# A minibinder against Culicoides CSON001333

A tyrosine in a loop near the N terminus marks this site on the Culicoides protein CSON001333, with a hydrophobic patch and a helix-borne arginine nearby. All structures here were computed, and every verdict on binding came from a prediction rather than a measurement.

Target: MLKLILIFIFAFVCSDNQVQGYIVGGCNFNYYAPLLVSVPSTGFTISEQTCGLLIPKETFKEQPFVYFPNALDNVEYTIVMVDPDQPSLPAGTHYLHWILSNIPGYILKTGLGYNVGTTIKDYVPPNPPECSGSHRFIFLVYEQHRVPLRIPIPADRLGFSLSTWLRSIEPFGSMYGPVATVEFLSKY

Starting 65-residue binder: SDFLEIVSRLSAEERKRVYENLREFFLDNDQALPPGDDSSERVALHLERARRLNGEAPARILAAV

Here is the predicted structure of the unmutated complex.
Amino acid sequence: MLKLILIFIFAFVCSDNQVQGYIVGGCNFNYYAPLLVSVPSTGFTISEQTCGLLIPKETFKEQPFVYFPNALDNVEYTIVMVDPDQPSLPAGTHYLHWILSNIPGYILKTGLGYNVGTTIKDYVPPNPPECSGSHRFIFLVYEQHRVPLRIPIPADRLGFSLSTWLRSIEPFGSMYGPVATVEFLSKY
Amino acid sequence: SDFLEIVSRLSAEERKRVYENLREFFLDNDQALPPGDDSSERVALHLERARRLNGEAPARILAAV
Repeated sequence: MLKLILIFIFAFVCSDNQVQGYIVGGCNFNYYAPLLVSVPSTGFTISEQTCGLLIPKETFKEQPFVYFPNALDNVEYTIVMVDPDQPSLPAGTHYLHWILSNIPGYILKTGLGYNVGTTIKDYVPPNPPECSGSHRFIFLVYEQHRVPLRIPIPADRLGFSLSTWLRSIEPFGSMYGPVATVEFLSKY
Repeated sequence: SDFLEIVSRLSAEERKRVYENLREFFLDNDQALPPGDDSSERVALHLERARRLNGEAPARILAAV
């Protein structure tokens, strides 16, 4: 009876075989410059010390503030947030959570704690599905070259190809990076 | 790295072609490398990074020169 109860309880435990996609970076501070991402209302900051932690999904319920101390004053930046671990996505695609472009470097460099820029895709907080395991939520900072840029608005969040979107920015090769990345993990 | 010695034997033109192949590879992996950053040290670094992502990538990138 106890073994059957344990088997029944274990049968309700979710499978987490749904890890998809490749993204370089996350918490590689030997390669990438320092980046801090904060949600003031929850008091959490992603830093070198907290990068890659498993945290409650509610911690990032609001659009975060981004501090990039190595930002160049007279350069503009793009922030992208993605989840590569959504189930049933084609390889190399992601769920798109956020794109904020045309951010002046002095804003990011000074740590003023606000994002001034052009919203290309509105912030959607983490909402990993039940039975999908832990998801990586990855912030990427890109440096913009050649102004003005034509930055396309992605039609869809699900199945978002970051590589295809980067190729679509005009002029071609006018955005590079990521120059910094951080991540956190969350689950249902 | 192993790659610095290999890359140092390339002509400047060959090294530029290898760097453009690296830019294509990394763009397919969500990374946009800056144009023209093709010193032997930078190319060798990116070949090592490519190897970490896909162990066969450096051979394909170098062979296309």

Initially, Glu24 and Asp28 in binder helix 2 formed salt bridges with target Arg167, while binder Leu27 lay against target Leu166, Arg167 and Phe172. The following loop met target Tyr142 and residues 176–178, and helix 3 reached target Val24 and Tyr31. Each variant altered the best binder design so far.

## Asp30→Glu + Arg49→Glu

This variant was predicted to perform better than the start and was carried forward. The longer Glu30 kept contact with target His94 and Leu162, exchanging hydrogen bonds to Tyr142 and Ser163 for one to the Val24 backbone. Glu49 bonded to target Asn28, while binder His46 took over the bond to target Tyr31.

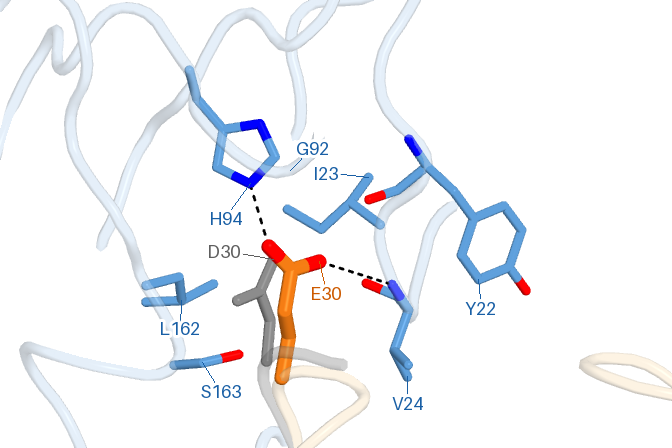
Asp30→Glu near target Val24, His94 and Leu162, with old side chains gray, new ones orange and target residues blue. Here and below, any dashes link polar atoms that lie close in one sampled model; only those that persist from model to model count as bonds in the text.

## Asn29→Tyr

Predicted affinity weakened sharply. Asn29, in helix 2, had only grazed target Val24, yet the variant could not be placed reliably. Perhaps there was no room for a ring.

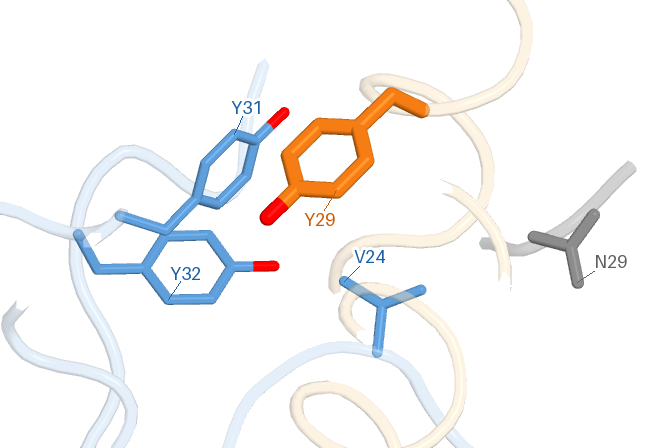
Asn29→Tyr overlaid on the earlier pose, near target Val24, Tyr31 and Tyr32.

## Asn29→Tyr + Gln31→Glu

The pair seemed to hurt badly, leaving no dependable modelled complex. Loop residue Gln31 had rested on target Val24 and Pro178 and hydrogen-bonded to Tyr32, but Tyr29 alone could account for the loss.

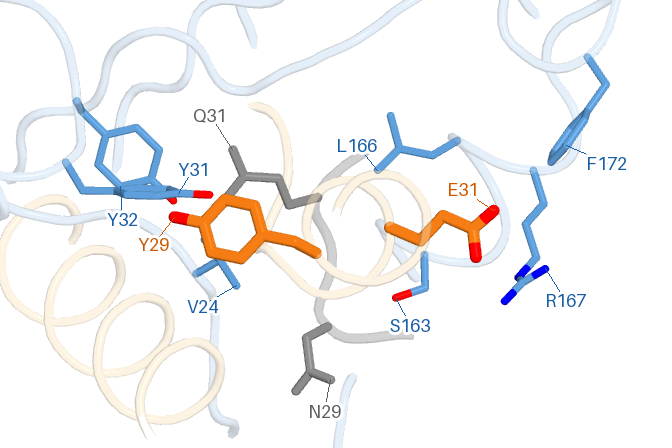
Asn29→Tyr + Gln31→Glu overlaid on the earlier pose, near target Val24, Tyr31 and Tyr32.

## Gln31→Glu + Pro35→Phe

According to the model, binding decreased greatly, and the placement became uncertain. Pro35 had lain against target Tyr176. Replacing it may have loosened the loop, though the new charge at 31 could also have contributed.

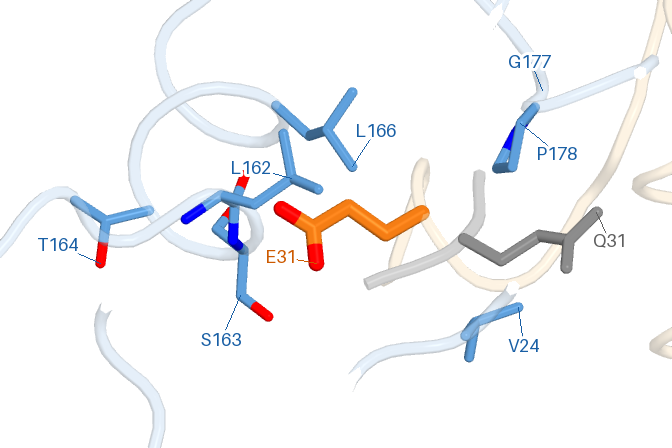
Gln31→Glu overlaid on the earlier pose, near target Val24, Leu166 and Pro178.

## Leu33→Gln + His46→Asn

This variant performed far worse in prediction, with no trustworthy pose. Loop residue Leu33 had only brushed target Tyr31 and Tyr176, whereas His46 had both packed against and bonded to Tyr31. Losing the imidazole was a plausible, unproven cause.

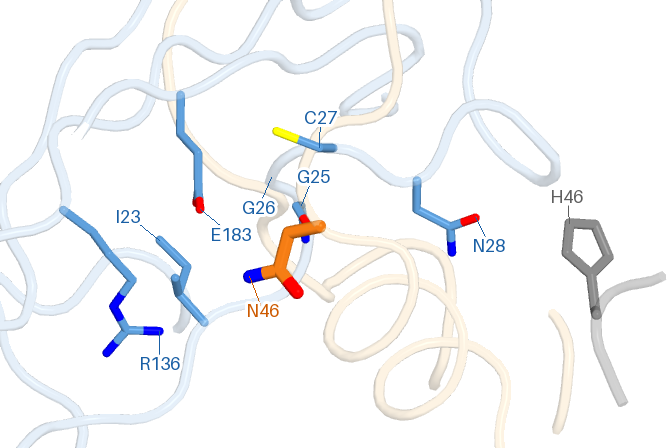
His46→Asn overlaid on the earlier pose, near target Gly25, Cys27 and Asn28.

## Gln31→Glu

Alone, this change weakened predicted affinity and left the pose uncertain. Glutamate matches glutamine in size but cannot donate a hydrogen bond, and its charge may have been costly beside target Val24 and Pro178.

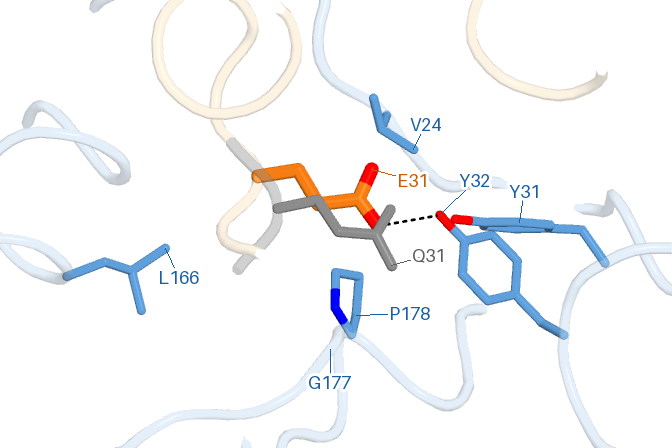
Gln31→Glu near target Val24, Tyr32 and Pro178.

## Glu49→Arg

The reversal seemed to do little to predicted binding, and Glu49 stayed. Arg49 found no steady partner and binder His46 lost its bond to target Tyr31, but the salt bridge from binder Glu24 to target Arg167 returned. The first gain therefore probably came mainly from Glu30.

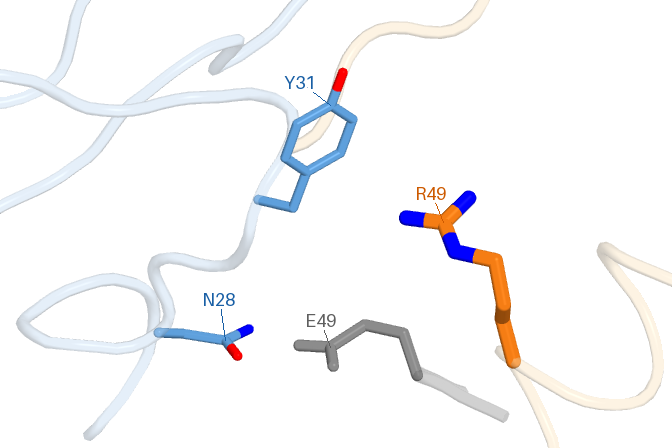
Glu49→Arg near target Asn28 and Tyr31.

## Phe26→Tyr + Asp28→Glu

Modelled binding fell steeply, without a reliable pose. In helix 2, Phe26 had barely reached target Tyr31, while Asp28 had paired with target Arg167. Either the added hydroxyl or the longer acid might have disturbed the fit.

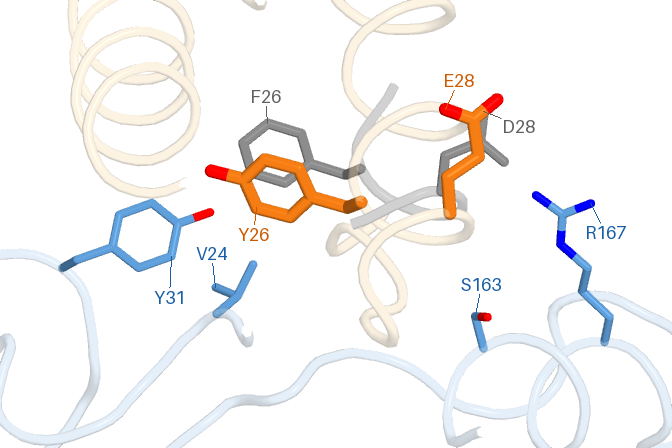
Phe26→Tyr + Asp28→Glu near target Tyr31 and Arg167.

## Glu30→Gly + Gln31→Glu

This variant was predicted to perform far better and became the best design so far. Gly30 gave up the side-chain contacts and made a backbone hydrogen bond to target Tyr142. Glu31 settled among target Val24, Tyr31, Tyr32, Gly177 and Pro178, bonding to both tyrosines. In helix 3, Glu49 gained a bond to target Tyr32, and Arg52 one to the target Ile23 backbone.

Since Glu31 alone had hurt, glycine probably let the loop seat differently, or removed repulsion between adjacent acids. Gly30 was never tested with Gln31.

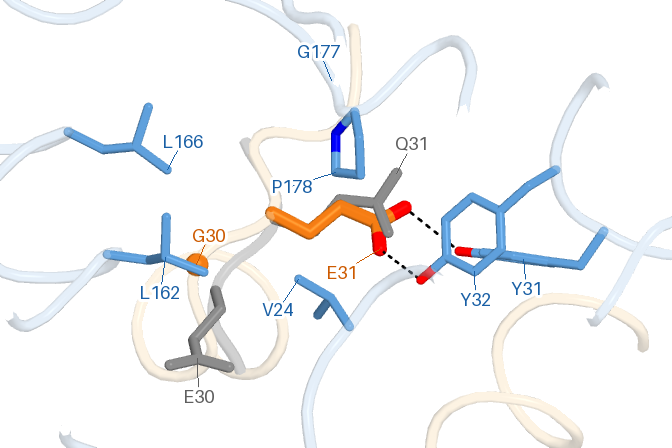
Glu30→Gly + Gln31→Glu near target Val24, Tyr31, Tyr32 and Pro178.

## Phe26→Leu

Predicted affinity improved, and Leu26 was kept. The contacts did not explain why: Phe26 had by now packed against target Tyr31, which leucine scarcely touched. Binder Glu31 also lost target Tyr32, and binder Leu27 lost a backbone bond to target Ser163.

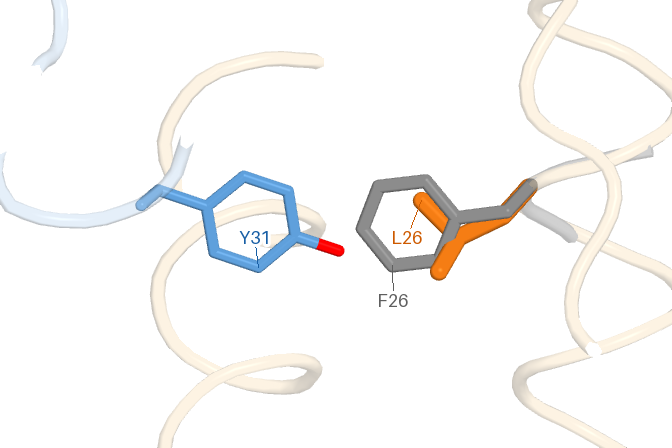
Phe26→Leu beside target Tyr31.

## Gly30→Ala

This change seemed to hurt severely, leaving no credible modelled pose. Gly30 had met target Tyr142 through its backbone. Larger residues had been tolerated here alongside Gln31, so the need for glycine's small size or flexibility probably belonged to the Glu31 arrangement.

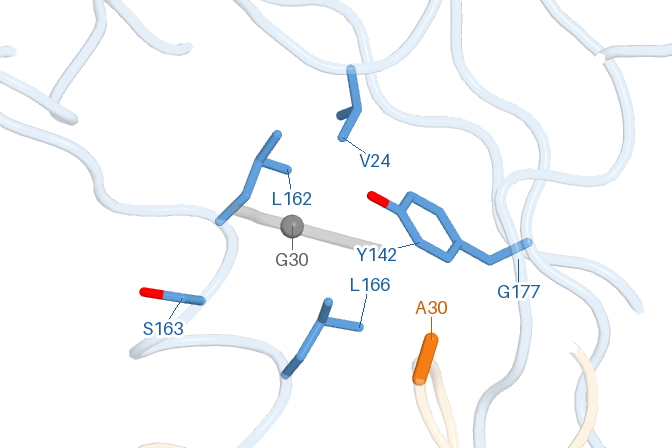
Gly30→Ala overlaid on the earlier pose, near target Tyr142, Leu162 and Leu166.

## Glu49→Arg

In this background, the model showed a large decrease in binding. Arginine kept contact with target Tyr31 and Tyr32 but lost the bond to Asn28. Further along helix 3, Arg52 and Leu53 both let go of target Ile23, and Leu53 of target Tyr22. The once neutral swap apparently disturbed a helix that had become more engaged.

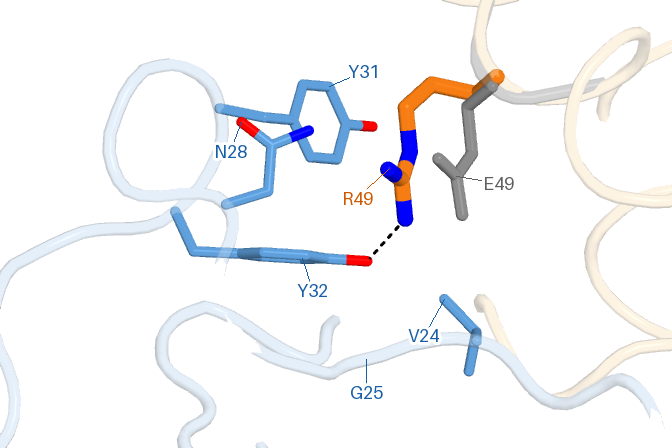
Glu49→Arg near target Asn28, Tyr31 and Tyr32.

## Glu31→Gln + Glu49→Arg

The double reversal performed far worse in prediction. Gln31 bonded to target Tyr32 instead of Tyr31, Arg49 kept only its packing against target Tyr31, and binder His46 left that ring. Arg49 alone had been very costly, so glutamine's share was unclear.

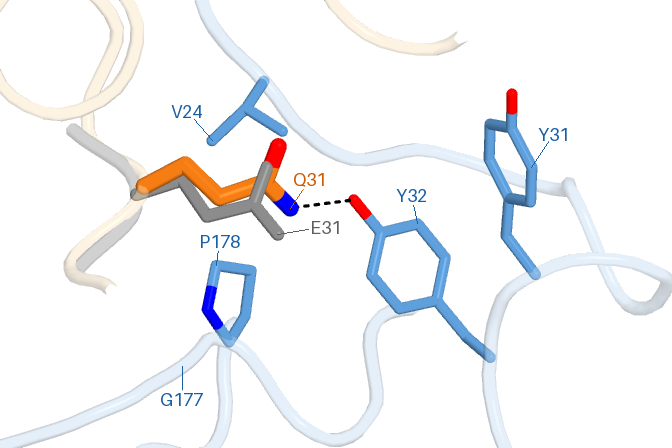
Glu31→Gln near target Val24, Tyr31, Tyr32 and Pro178.

## Leu26→Tyr + Leu27→Phe

Predicted affinity dropped sharply, and no convincing pose emerged. Leu27 had fitted against target Leu166, Arg167 and Phe172, where a rigid ring might have been too bulky. Tyr26, which replaced a leucine barely reaching target Tyr31, could equally have been responsible.

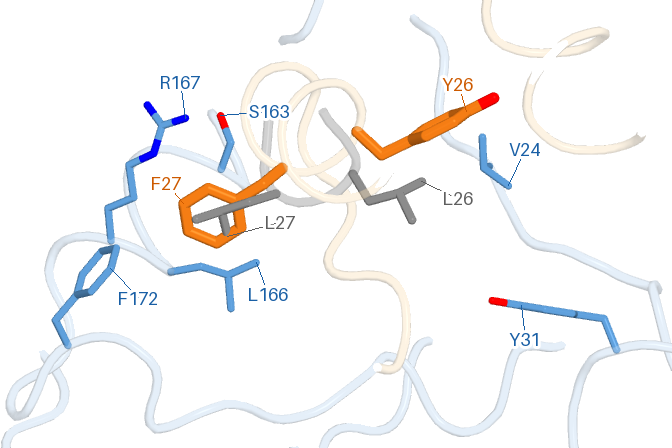
Leu26→Tyr + Leu27→Phe near target Tyr31, Leu166, Arg167 and Phe172.

## Gly30→Thr + Ala32→His

These changes seemed to hurt greatly, and the modelled placement was unreliable. Both put bulk where the loop made backbone bonds, Gly30 to target Tyr142 and Ala32 to target Gly177. Given the alanine result at 30, threonine alone may have sufficed.

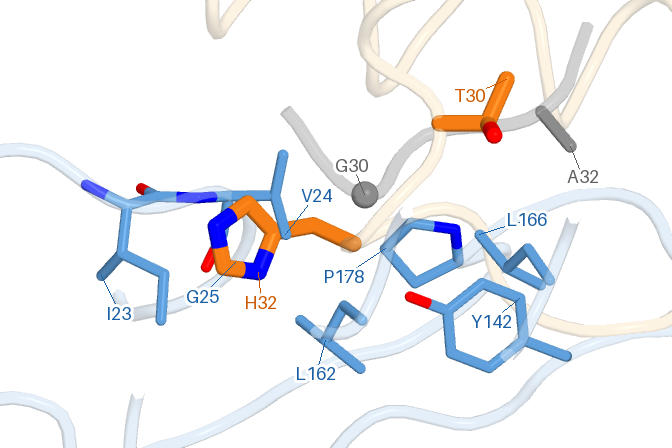
Gly30→Thr + Ala32→His overlaid on the earlier pose, near target Tyr142, Leu162 and Pro178.

## Glu24→Arg + Leu33→Phe

According to the model, binding fell heavily, with no secure pose. Arg24 replaced a salt-bridge partner of target Arg167 with a like charge, which probably repelled it. Phe33 also added bulk where leucine had skimmed target Tyr31 and Tyr176, so the causes could not be separated.

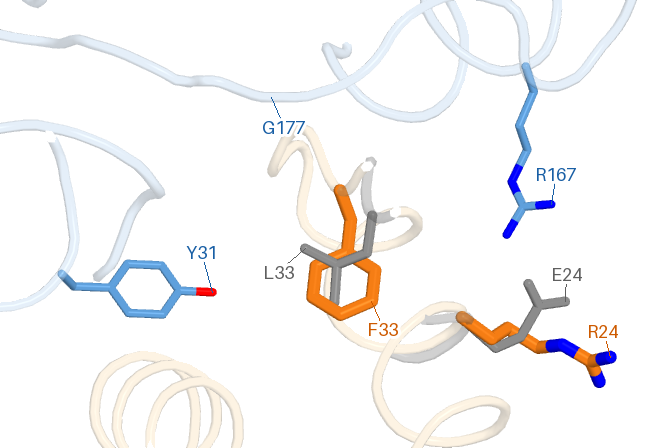
Glu24→Arg + Leu33→Phe overlaid on the earlier pose, near target Tyr31 and Arg167.

## Ala32→Gln + His46→Tyr

This variant was predicted to perform far worse and could not be positioned reliably. Ala32 had sat against target Tyr176 and Gly177, and His46 against target Tyr31. Either larger side chain could have crowded its partners.

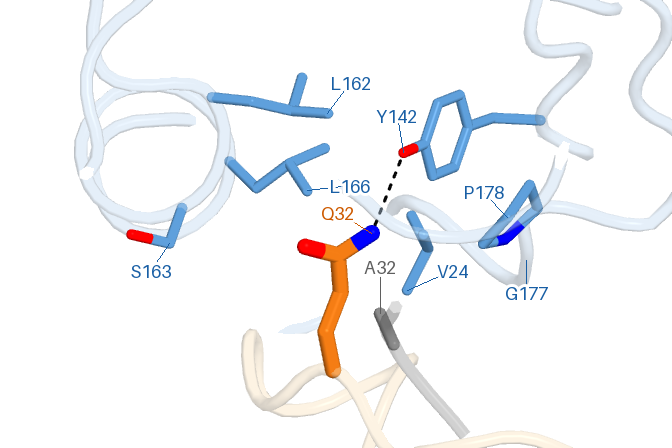
Ala32→Gln near target Tyr142, Gly177 and Pro178.

## Glu31→Gln + His46→Arg

Predicted affinity weakened greatly. Gln31 lay on target Val24 and Pro178 without bonding to Tyr31, and Arg46 made no lasting contact. Binder Glu49 also lost its bond to target Asn28. Together, the changes apparently undid the network around the tyrosine.

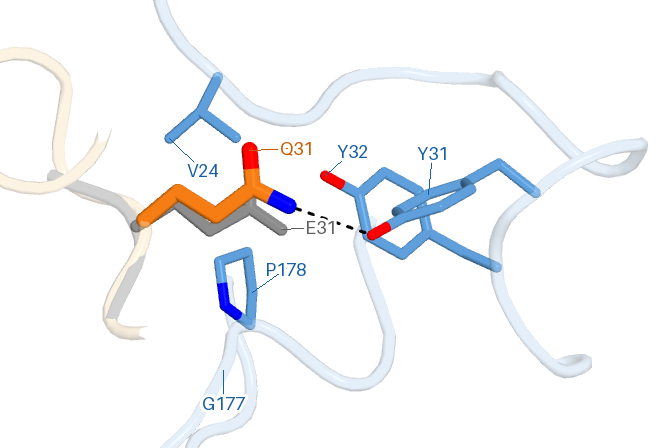
Glu31→Gln near target Val24, Tyr31 and Pro178.

## The final design

The best design overall was the Phe26→Leu variant, carrying Phe26→Leu + Asp30→Gly + Gln31→Glu + Arg49→Glu relative to the start. It was predicted to bind far better than the starting binder, with a confidently modelled interface.

Final sequence: SDFLEIVSRLSAEERKRVYENLREFLLDNGEALPPGDDSSERVALHLEEARRLNGEAPARILAAV

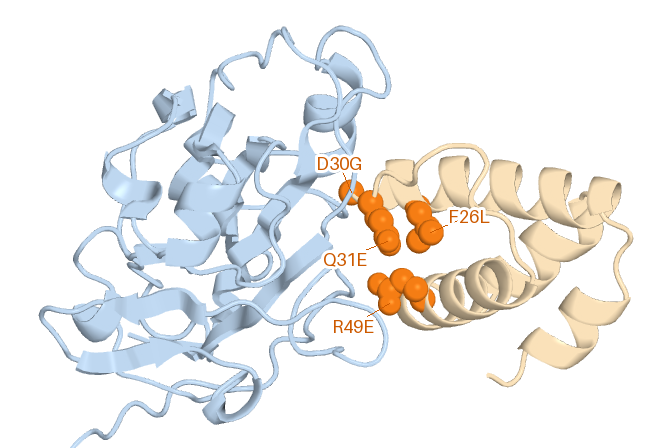
The final complex, with the target pale blue, the binder pale orange and side chains that differ from the start as orange spheres.

## What this target wants

The predictions favored surrounding target Tyr31 with binder Glu31, Leu45, His46 and Glu49, combining packing with hydrogen bonds. Glu49 also linked target Asn28 and Tyr32, while binder Arg52 and Leu53 held the target's 22–24 stretch. In helix 2, the best model kept acids at 24 and 28 facing target Arg167, and Leu27 on the hydrophobic patch. Leucine was preferred to phenylalanine at 26.

In the binder loop, the predictions favored Gly30 together with Glu31, then small Ala32, with Pro34 and Pro35 against target Tyr176. They argued against tyrosine at 29 and, once Gly30 and Glu31 were present, a side chain at 30 or arginine at 49. Extra bulk at 27 or 32, a positive charge at 24 and replacements for His46 also looked unfavorable, though these were tested only in pairs.